Engineer: The target is a glycerophosphodiester phosphodiesterase family protein from Actinomycetes.

Target sequence: NAAAINDPMIGALMVGATIVSPRYQLVTGKPYADHAHSLGLRVIPWTVDDAAAMREQIADGVDGIITDYPTLLRGVLAELGMPLPFAYHRN

Starting nanobody sequence: QVQLVESGGGLVQPGGSLRLSCAASGSYFSIVSYGWYRQAPGKQRELVAHISFDGRIKYADSVKGRFTISRDNAKNTVYLQMNSLKPEDTAVYYCNEDSRNVVPLVPDLPLEYNSWGQGTQVTVSS

Computed backbone of the complex, before any changes:
Amino acid sequence: NAAAINDPMIGALMVGATIVSPRYQLVTGKPYADHAHSLGLRVIPWTVDDAAAMREQIADGVDGIITDYPTLLRGVLAELGMPLPFAYHRN
Amino acid sequence: QVQLVESGGGLVQPGGSLRLSCAASGSYFSIVSYGWYRQAPGKQRELVAHISFDGRIKYADSVKGRFTISRDNAKNTVYLQMNSLKPEDTAVYYCNEDSRNVVPLVPDLPLEYNSWGQGTQVTVSS
């Protein structure tokens, strides 16, 4: 389905998923996450690797972030006064 | 909640082949990374092969050219094709789900960090 290929939210709904993982450039404002939430979906964009983009995605209401730099993101969360996620296990 | 189930182990002659499967249950398969590790009796668990959420692949030097890791997002399954098996490949092989690239921002996002399967025995003996 061409619409499902071009719209990750439609794709997620068609397969019964509870998470949509768009490339972060598609999350251009709070309305994207608000719409996903109204459909029962969590939003976890990829791949957000710079602090400015992280701040924008957080402000836009995403539920998680896929990043190559989770330590950078933890720093951003600390600067914003947000609760840090559960500690990552070190093995 | 993620459950990982390995299968495909067994007894094989040197030079033989086996294909291990790891069936993952859960909604996060396509956004997390997976690894195969092995542990022989009395030894430390060691990485054998790793495949990232975006398809990047890494192998231990001892298995390069002989083992191939792959993933099938449609089946939520990770594979390890093991060719040219040697007695030193004898071990319990474990599947690992690696979610370290996924950082939750809400407390109720259900991610388990560093999840492991039960293991499957591979024995290479003449």
């Amino acid at each position: 389905n061409a619409a499902a290929i071009n719209d990750p939210m439609i794709g997620a709904l068609m397969v019964g998923a509870t998470i949509v993982s768009p490339r972060y450039q598609l999350v251009t404002g709070k309305p994207y996450a608000d719409h996903a939430h109204s459909l029962g979906l969590r939003v976890i964009p990829w791949t957000v690797d710079d602090a400015a983009a992280m701040r924008e995605q957080i402000a836009d209401g995403v539920d998680g972030i896929i990043t190559d730099y989770p330590t950078l993101l933890r720093g951003v969360l600390a600067e914003l006064g947000m609760p840090l996620p559960f500690a990552y296990h070190r093995n | 909640q993620v459950q990982l189930v390995e299968s495909g182990g067994g007894l094989v002659q040197p030079g033989g082949s086996l294909r291990l499967s790891c069936a993952a249950s859960g909604s996060y398969f396509s956004i997390v990374s997976y690894g195969w590790y092995r542990q022989a009796p009395g030894k430390q668990r060691e990485l054998v092969a790793h495949i990232s959420f975006d398809g990047r692949i890494k192998y231990a030097d001892s298995v390069k050219g002989r083992f191939t890791i792959s993933r099938d997002n449609a089946k939520n399954t990770v594979y390890l094709q093991m060719n040219s098996l040697k007695p030193e490949d004898t071990a319990v092989y474990y599947c690992n789900e690696d979610s370290r690239n996924v950082v939750p921002l809400v407390p109720d996002l259900p991610l388990e960090y560093n999840s492991w399967g039960q293991g499957t025995q591979v024995t290479v003996s003449s």

Analyst: All structures and outcomes here are computed predictions, with no experimental check.

Engineer: Numbering sequentially along each chain, the first trial is P110N in the binder's CDR3. What is the predicted effect on binding?

Analyst: None. Neither proline nor asparagine makes steady contact with the target. A salt bridge from binder R56 to target D68 disappears at no apparent cost. The starting design remains the parent sequence.

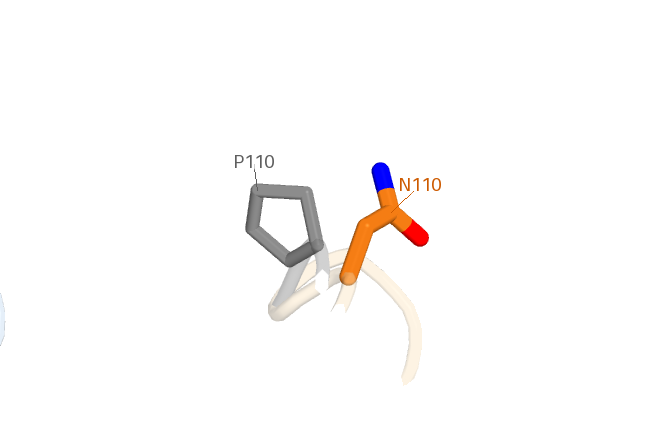
P110N, with the old side chain gray and the new one orange; target residues, blue in close-ups, are too distant to appear here. The close-ups each come from a single predicted structure, whose polar contacts are dashed; the text counts only contacts that most of the models share.

Engineer: Is binding impaired by F53R in CDR2, with P110N and E112G in CDR3?

Analyst: No, it's predicted to be enhanced, and this becomes the parent sequence. Binder F53 rests against target I66, whereas arginine only grazes target W46 and I66. Positions 110 and 112 have no steady contact before or after. Binder I31 loses its packing with target I66, R56 its salt bridge, and N101 its side-chain hydrogen bond to target T67. These contacts don't explain the gain, and this trial can't credit any single mutation.

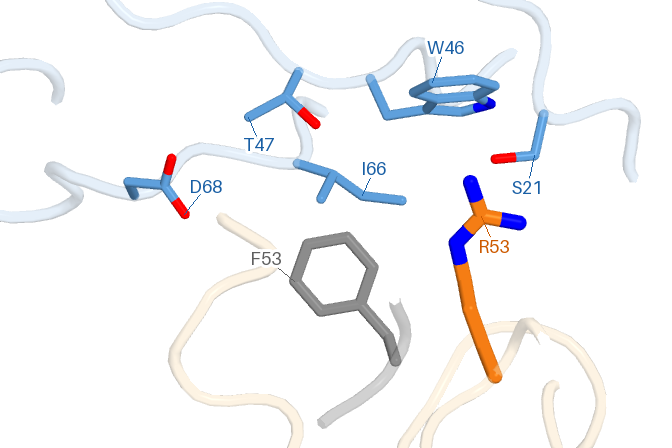
F53R beside target S21, W46, T47, I66 and D68.

Engineer: I need a binder at least as good as the parent sequence. Does L111V in CDR3 clear that bar?

Analyst: It's predicted to match it, but isn't kept. The shorter valine gives up a faint contact with target I44. Binder R53 settles against target I66 and binder D108 gains a backbone hydrogen bond to target R42, without net benefit.

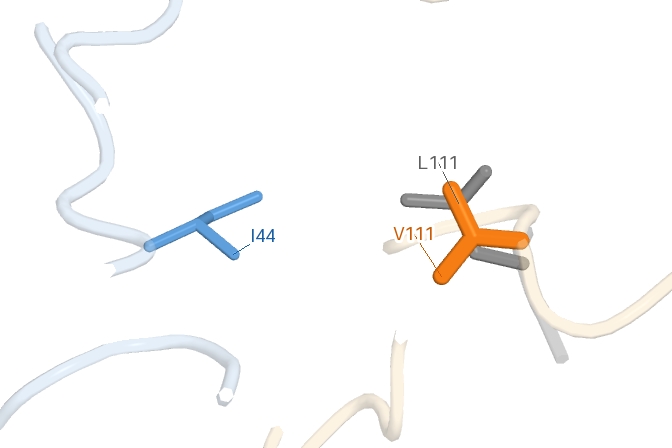
L111V near target I44.

Engineer: Would R53F, with R100P and N101H in CDR3, disrupt binding?

Analyst: Yes, predicted binding is severely disrupted. Binder position 53 loses its light contact with target W46 and I66, and position 100 no longer brushes target P70 and R90. Histidine retains the backbone hydrogen bond to target T67. Removing both positive charges or constraining the loop with proline may be responsible.

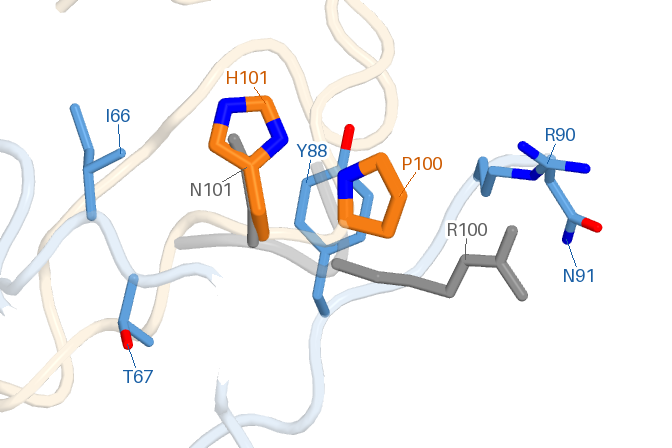
N101H and R100P with target I66, T67, Y88, R90 and N91.

Engineer: Verdict on N114T in CDR3?

Analyst: Neutral in the prediction, so the parent sequence stays. Threonine drops a glancing contact with target N91, which seems dispensable.

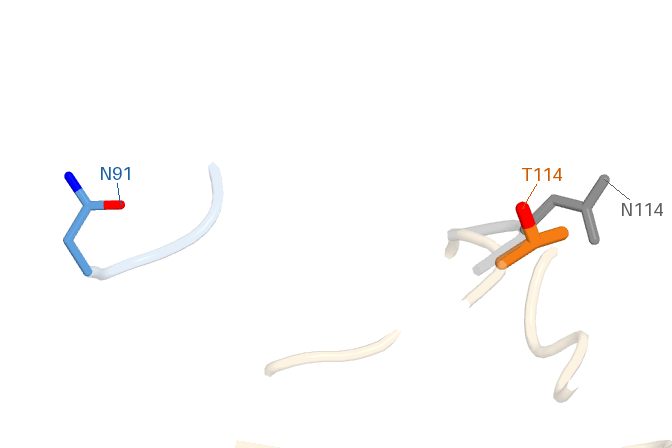
N114T near target N91.

Engineer: Sum up the binding consequence of L105R, P107L and Y113R, all in CDR3.

Analyst: A steep predicted decline. In the parent sequence, binder L105 nestles among target V62, D63, G64, I65 and L77, with a backbone hydrogen bond to D63. Binder P107 lies against target F86, while Y113 has no steady partner. The variant can't be placed reliably, so its contacts are unknown. Putting a charge into leucine's largely hydrophobic site is a plausible cause, though it isn't tested alone.

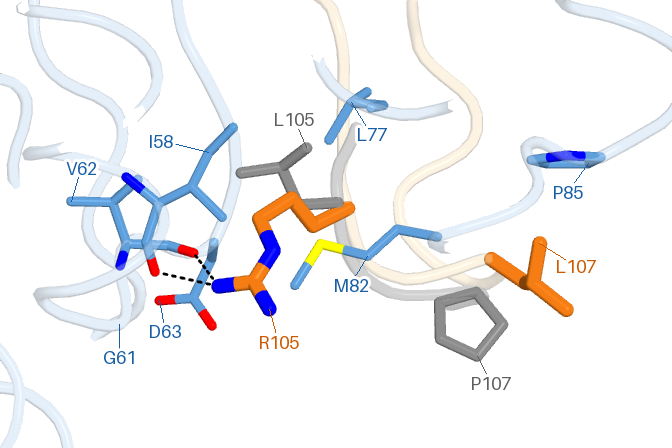
L105R and P107L with target residues including I58, V62, D63, L77 and P85.

Engineer: Do V32N and Y34H in CDR1, with V102I in CDR3, impair binding?

Analyst: Not at all; modelled binding improves, and all three carry forward. Neither CDR1 position has steady target contact before or after. Isoleucine at 102 sits against target I66 as valine does, and binder R53 now packs there too. The extra methyl group may fit that hydrophobic surface better, but the CDR1 mutations could also help indirectly.

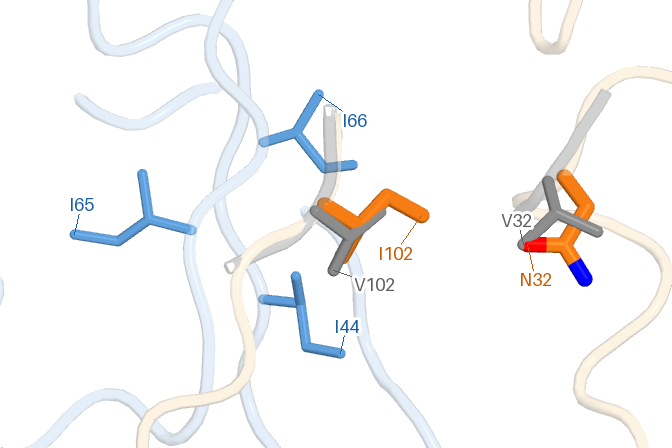
V102I and V32N with target I44, I65 and I66.

Engineer: Does Y28F in CDR1, with R53F and R100E, at least equal the parent sequence?

Analyst: No, it's predicted to fall far short. Binder F28 keeps tyrosine's contact with target I19, while F53 holds target I66 but loses W46. Binder R100 leans on target Y88, whereas glutamate only skims Y88 and R90. New hydrogen bonds, from binder Y37 to target R90 and binder D98 to target Y88, don't compensate. Both arginines are again removed, so one or both may matter.

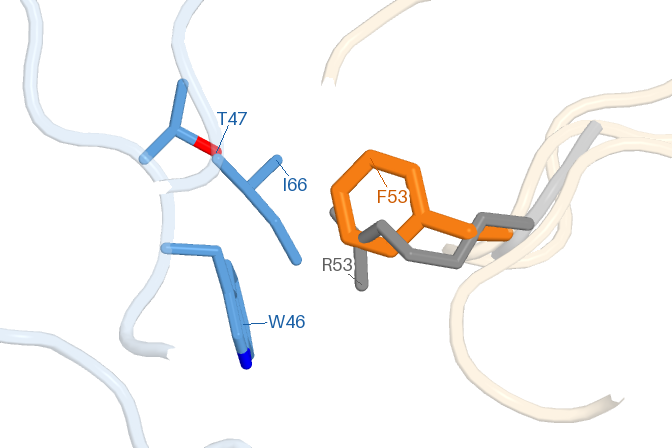
R53F beside target W46, T47 and I66.

Engineer: Would G112E alone disrupt binding?

Analyst: Yes, computed binding drops sharply. Glycine lightly touches target Y88 and H89, while glutamate finds no steady partner. Binder R53 trades packing on target W46 for a hydrogen bond to T47, and binder N101 and I102 gain contacts with target D68 and I44, respectively. Glycine may permit a loop shape that glutamate disfavors. This reversal suggests E112G contributes to the earlier gain.

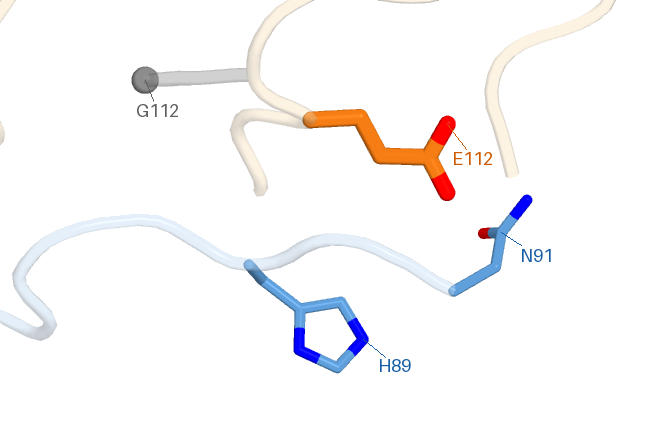
G112E near target H89 and N91, with the old binder laid onto the new pose.

Engineer: What's the verdict on I57T in CDR2?

Analyst: Predicted to be neutral, and it isn't adopted. Neither side chain steadily engages the target. Binder Y113 gains packing against target Y88, to no evident advantage.

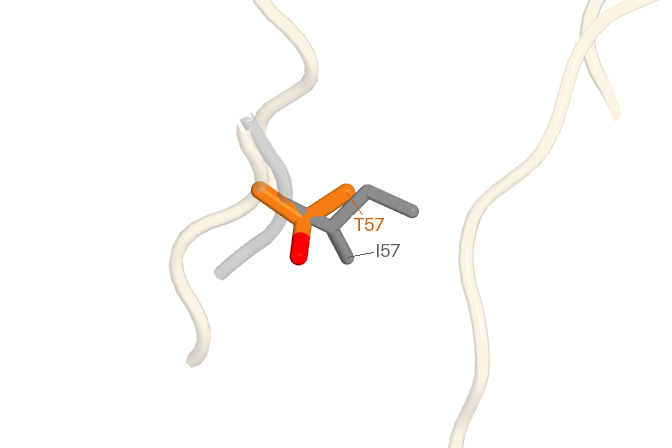
I57T, with no target residue close enough to draw.

Engineer: Briefly, what do L105Y, D108G and N110D in CDR3 do to binding?

Analyst: A large predicted decline. Tyrosine keeps the backbone bond to target D63, reaches I58 and M82, and hydrogen-bonds to the V62 backbone, but loses I65. Glycine at 108 removes the salt bridge to target R42, and position 110 still has no steady contact. The missing bridge or the bulkier ring could be costly, despite tyrosine's wider reach.

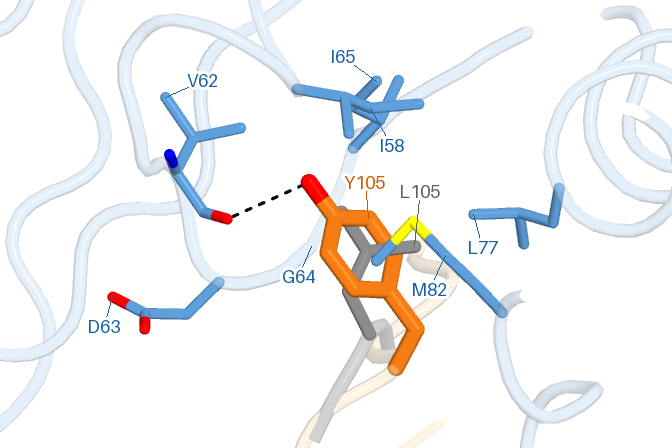
L105Y among target I58, V62, D63, G64, I65, L77 and M82.

Engineer: Is binding impaired by D108L, L109V and G112A in CDR3?

Analyst: Yes, heavily, according to the prediction. Leucine at 108 lies against target R42 and I44 but can't form a salt bridge. Valine at 109 loses target D63, and alanine at 112 loses the light touch on target Y88 and H89. The binder shifts, gaining hydrogen bonds to target D63, T67 and D68. The result fits a need for binder D108 or G112, without separating the mutations.

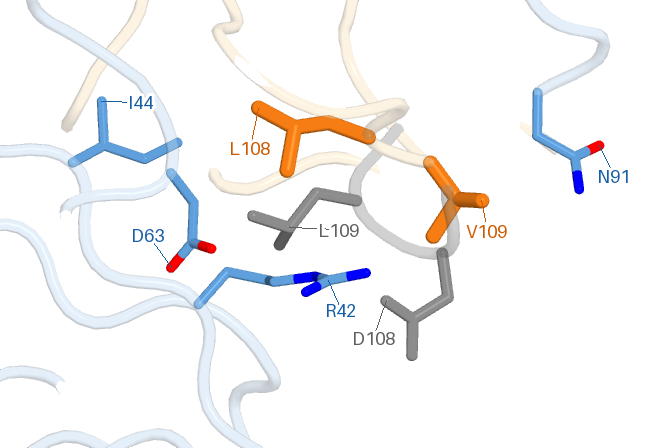
L109V and D108L with target R42, I44, D63 and N91, the old binder laid onto the new pose.

Engineer: Does L111V, tried on the current parent sequence, at least match it?

Analyst: Yes, it's predicted to surpass it, and it's kept. Leucine grazes target I44 and Y88, while valine has no steady contact. Binder R53 also loses packing with target I66, and binder L109 with target D63, so the contacts don't account for the gain. Since the mutation is neutral in the earlier trial, its effect seems to depend on the surrounding sequence.

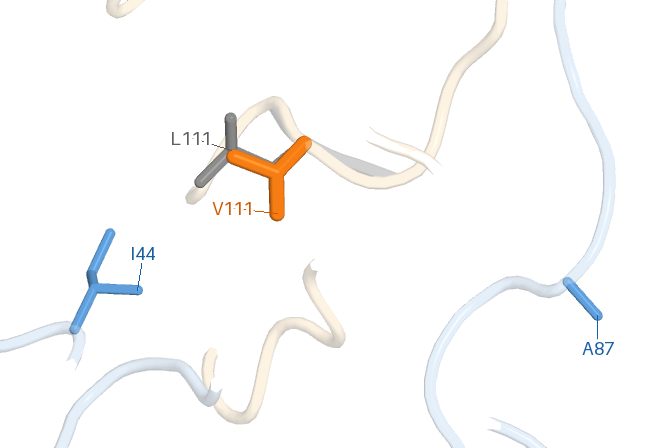
L111V near target I44 and A87.

Engineer: Would Y28T and I31F in CDR1, with N101T, disrupt binding?

Analyst: Yes, binding is expected to be much weaker. Binder Y28 and I31 both press against target I19; afterward, T28 scarcely reaches it and F31 lies against target S21 instead. Binder T101 keeps the backbone bond to target T67, but binder R53 loses target W46. Uncovering hydrophobic I19 may be part of the cost.

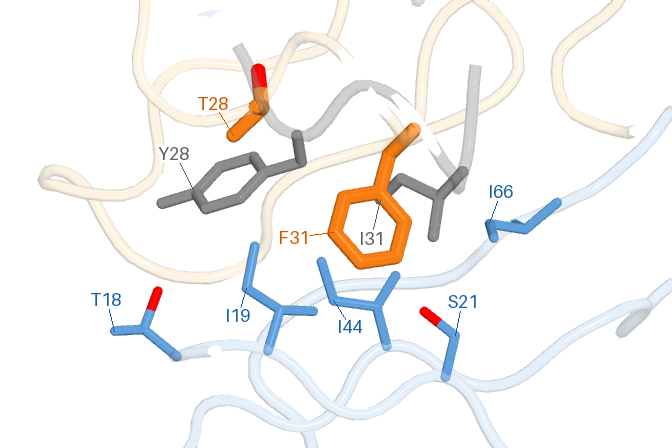
I31F and Y28T with target T18, I19, S21, I44 and I66.

Engineer: Your verdict on I31S, R53Y and R100Y?

Analyst: Strongly detrimental, as modelled. Serine leaves target I19 and only brushes I66. Binder Y53 exchanges target W46 for packing on I66 and a hydrogen bond to D68. Binder Y100 packs against target P70 and Y88, where arginine merely grazes P70. Binder D54 also comes close to target D68, so repulsion between these acids, plus the lost packing, may outweigh the additions.

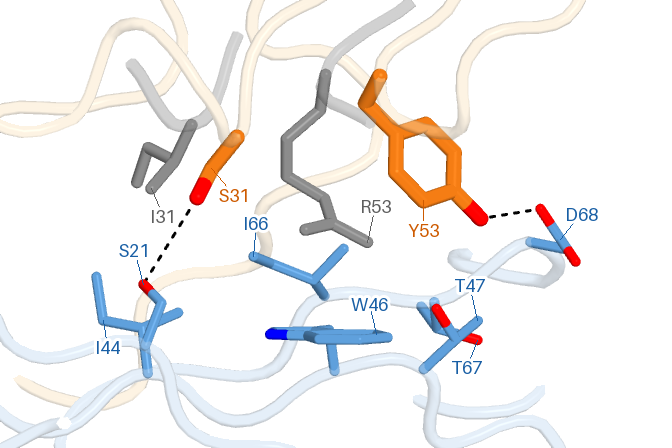
R53Y and I31S with target residues including S21, W46, I66 and D68.

Engineer: In short, what is the binding consequence of R53F, N101I and L105F?

Analyst: A major predicted decline. The mutations replace the binder residues that meet target W46, T67 and the site around V62 and L77. No dependable placement emerges, so new contacts can't be read. Phenylalanine may fit leucine's site poorly, but either other mutation could contribute.

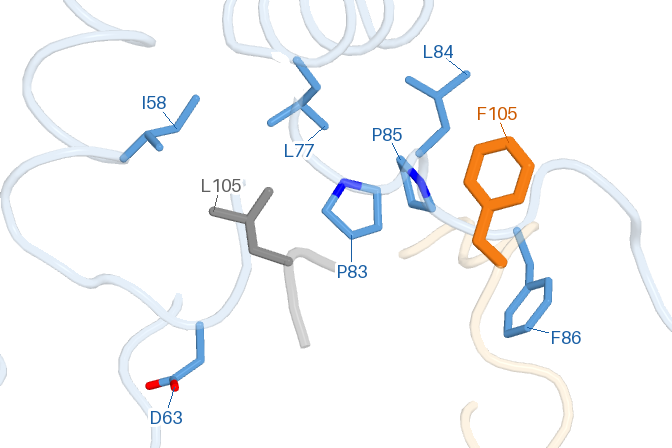
L105F near target I58, D63, L77 and P85, with the variant laid onto the earlier design's pose.

Engineer: Which design is best overall?

Analyst: The one carrying V32N, Y34H, F53R, V102I, P110N, L111V and E112G. It's predicted to bind far better than the start, with a confidently modelled interface.

Final sequence: QVQLVESGGGLVQPGGSLRLSCAASGSYFSINSHGWYRQAPGKQRELVAHISRDGRIKYADSVKGRFTISRDNAKNTVYLQMNSLKPEDTAVYYCNEDSRNIVPLVPDLNVGYNSWGQGTQVTVSS

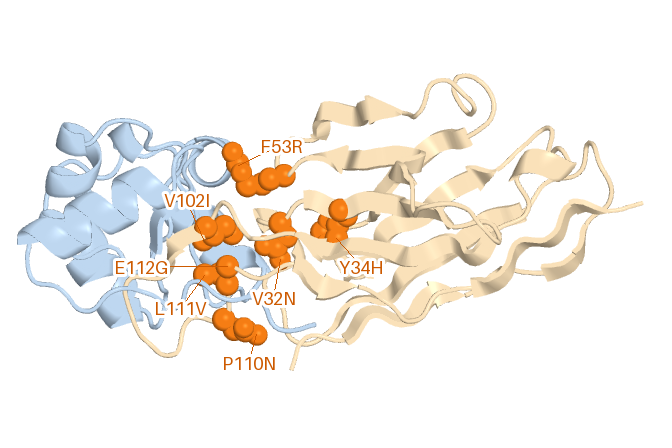
The final complex, with the target pale blue, the binder pale orange and side chains that differ from the start as orange spheres.

Engineer: What does this target want from a binder?

Analyst: The predictions favor a CDR3 that pairs backbone to backbone with the target, through binder N101, V103 and L105 opposite target T67, I65 and D63. Aliphatic side chains cover the nearby surface: binder I102 on target I66, V103 on P70 and L73, L105 among V62 to I65 and L77, and L109 on I44. Around these, they favor acidic binder D108 facing target R42, binder R53 against target W46, and large hydrophobic side chains at binder 28 and 31 over target I19.

The clearest single-mutation preferences are glycine over glutamate at binder 112 and, in the later sequence, valine at 111, although neither packs firmly on the target. With less certainty, because the mutations come in groups, the predictions favor avoiding charged or aromatic residues at binder 105, removal of the acid at 108, loss of the arginines at 53 and 100, and small polar residues at 28 and 31.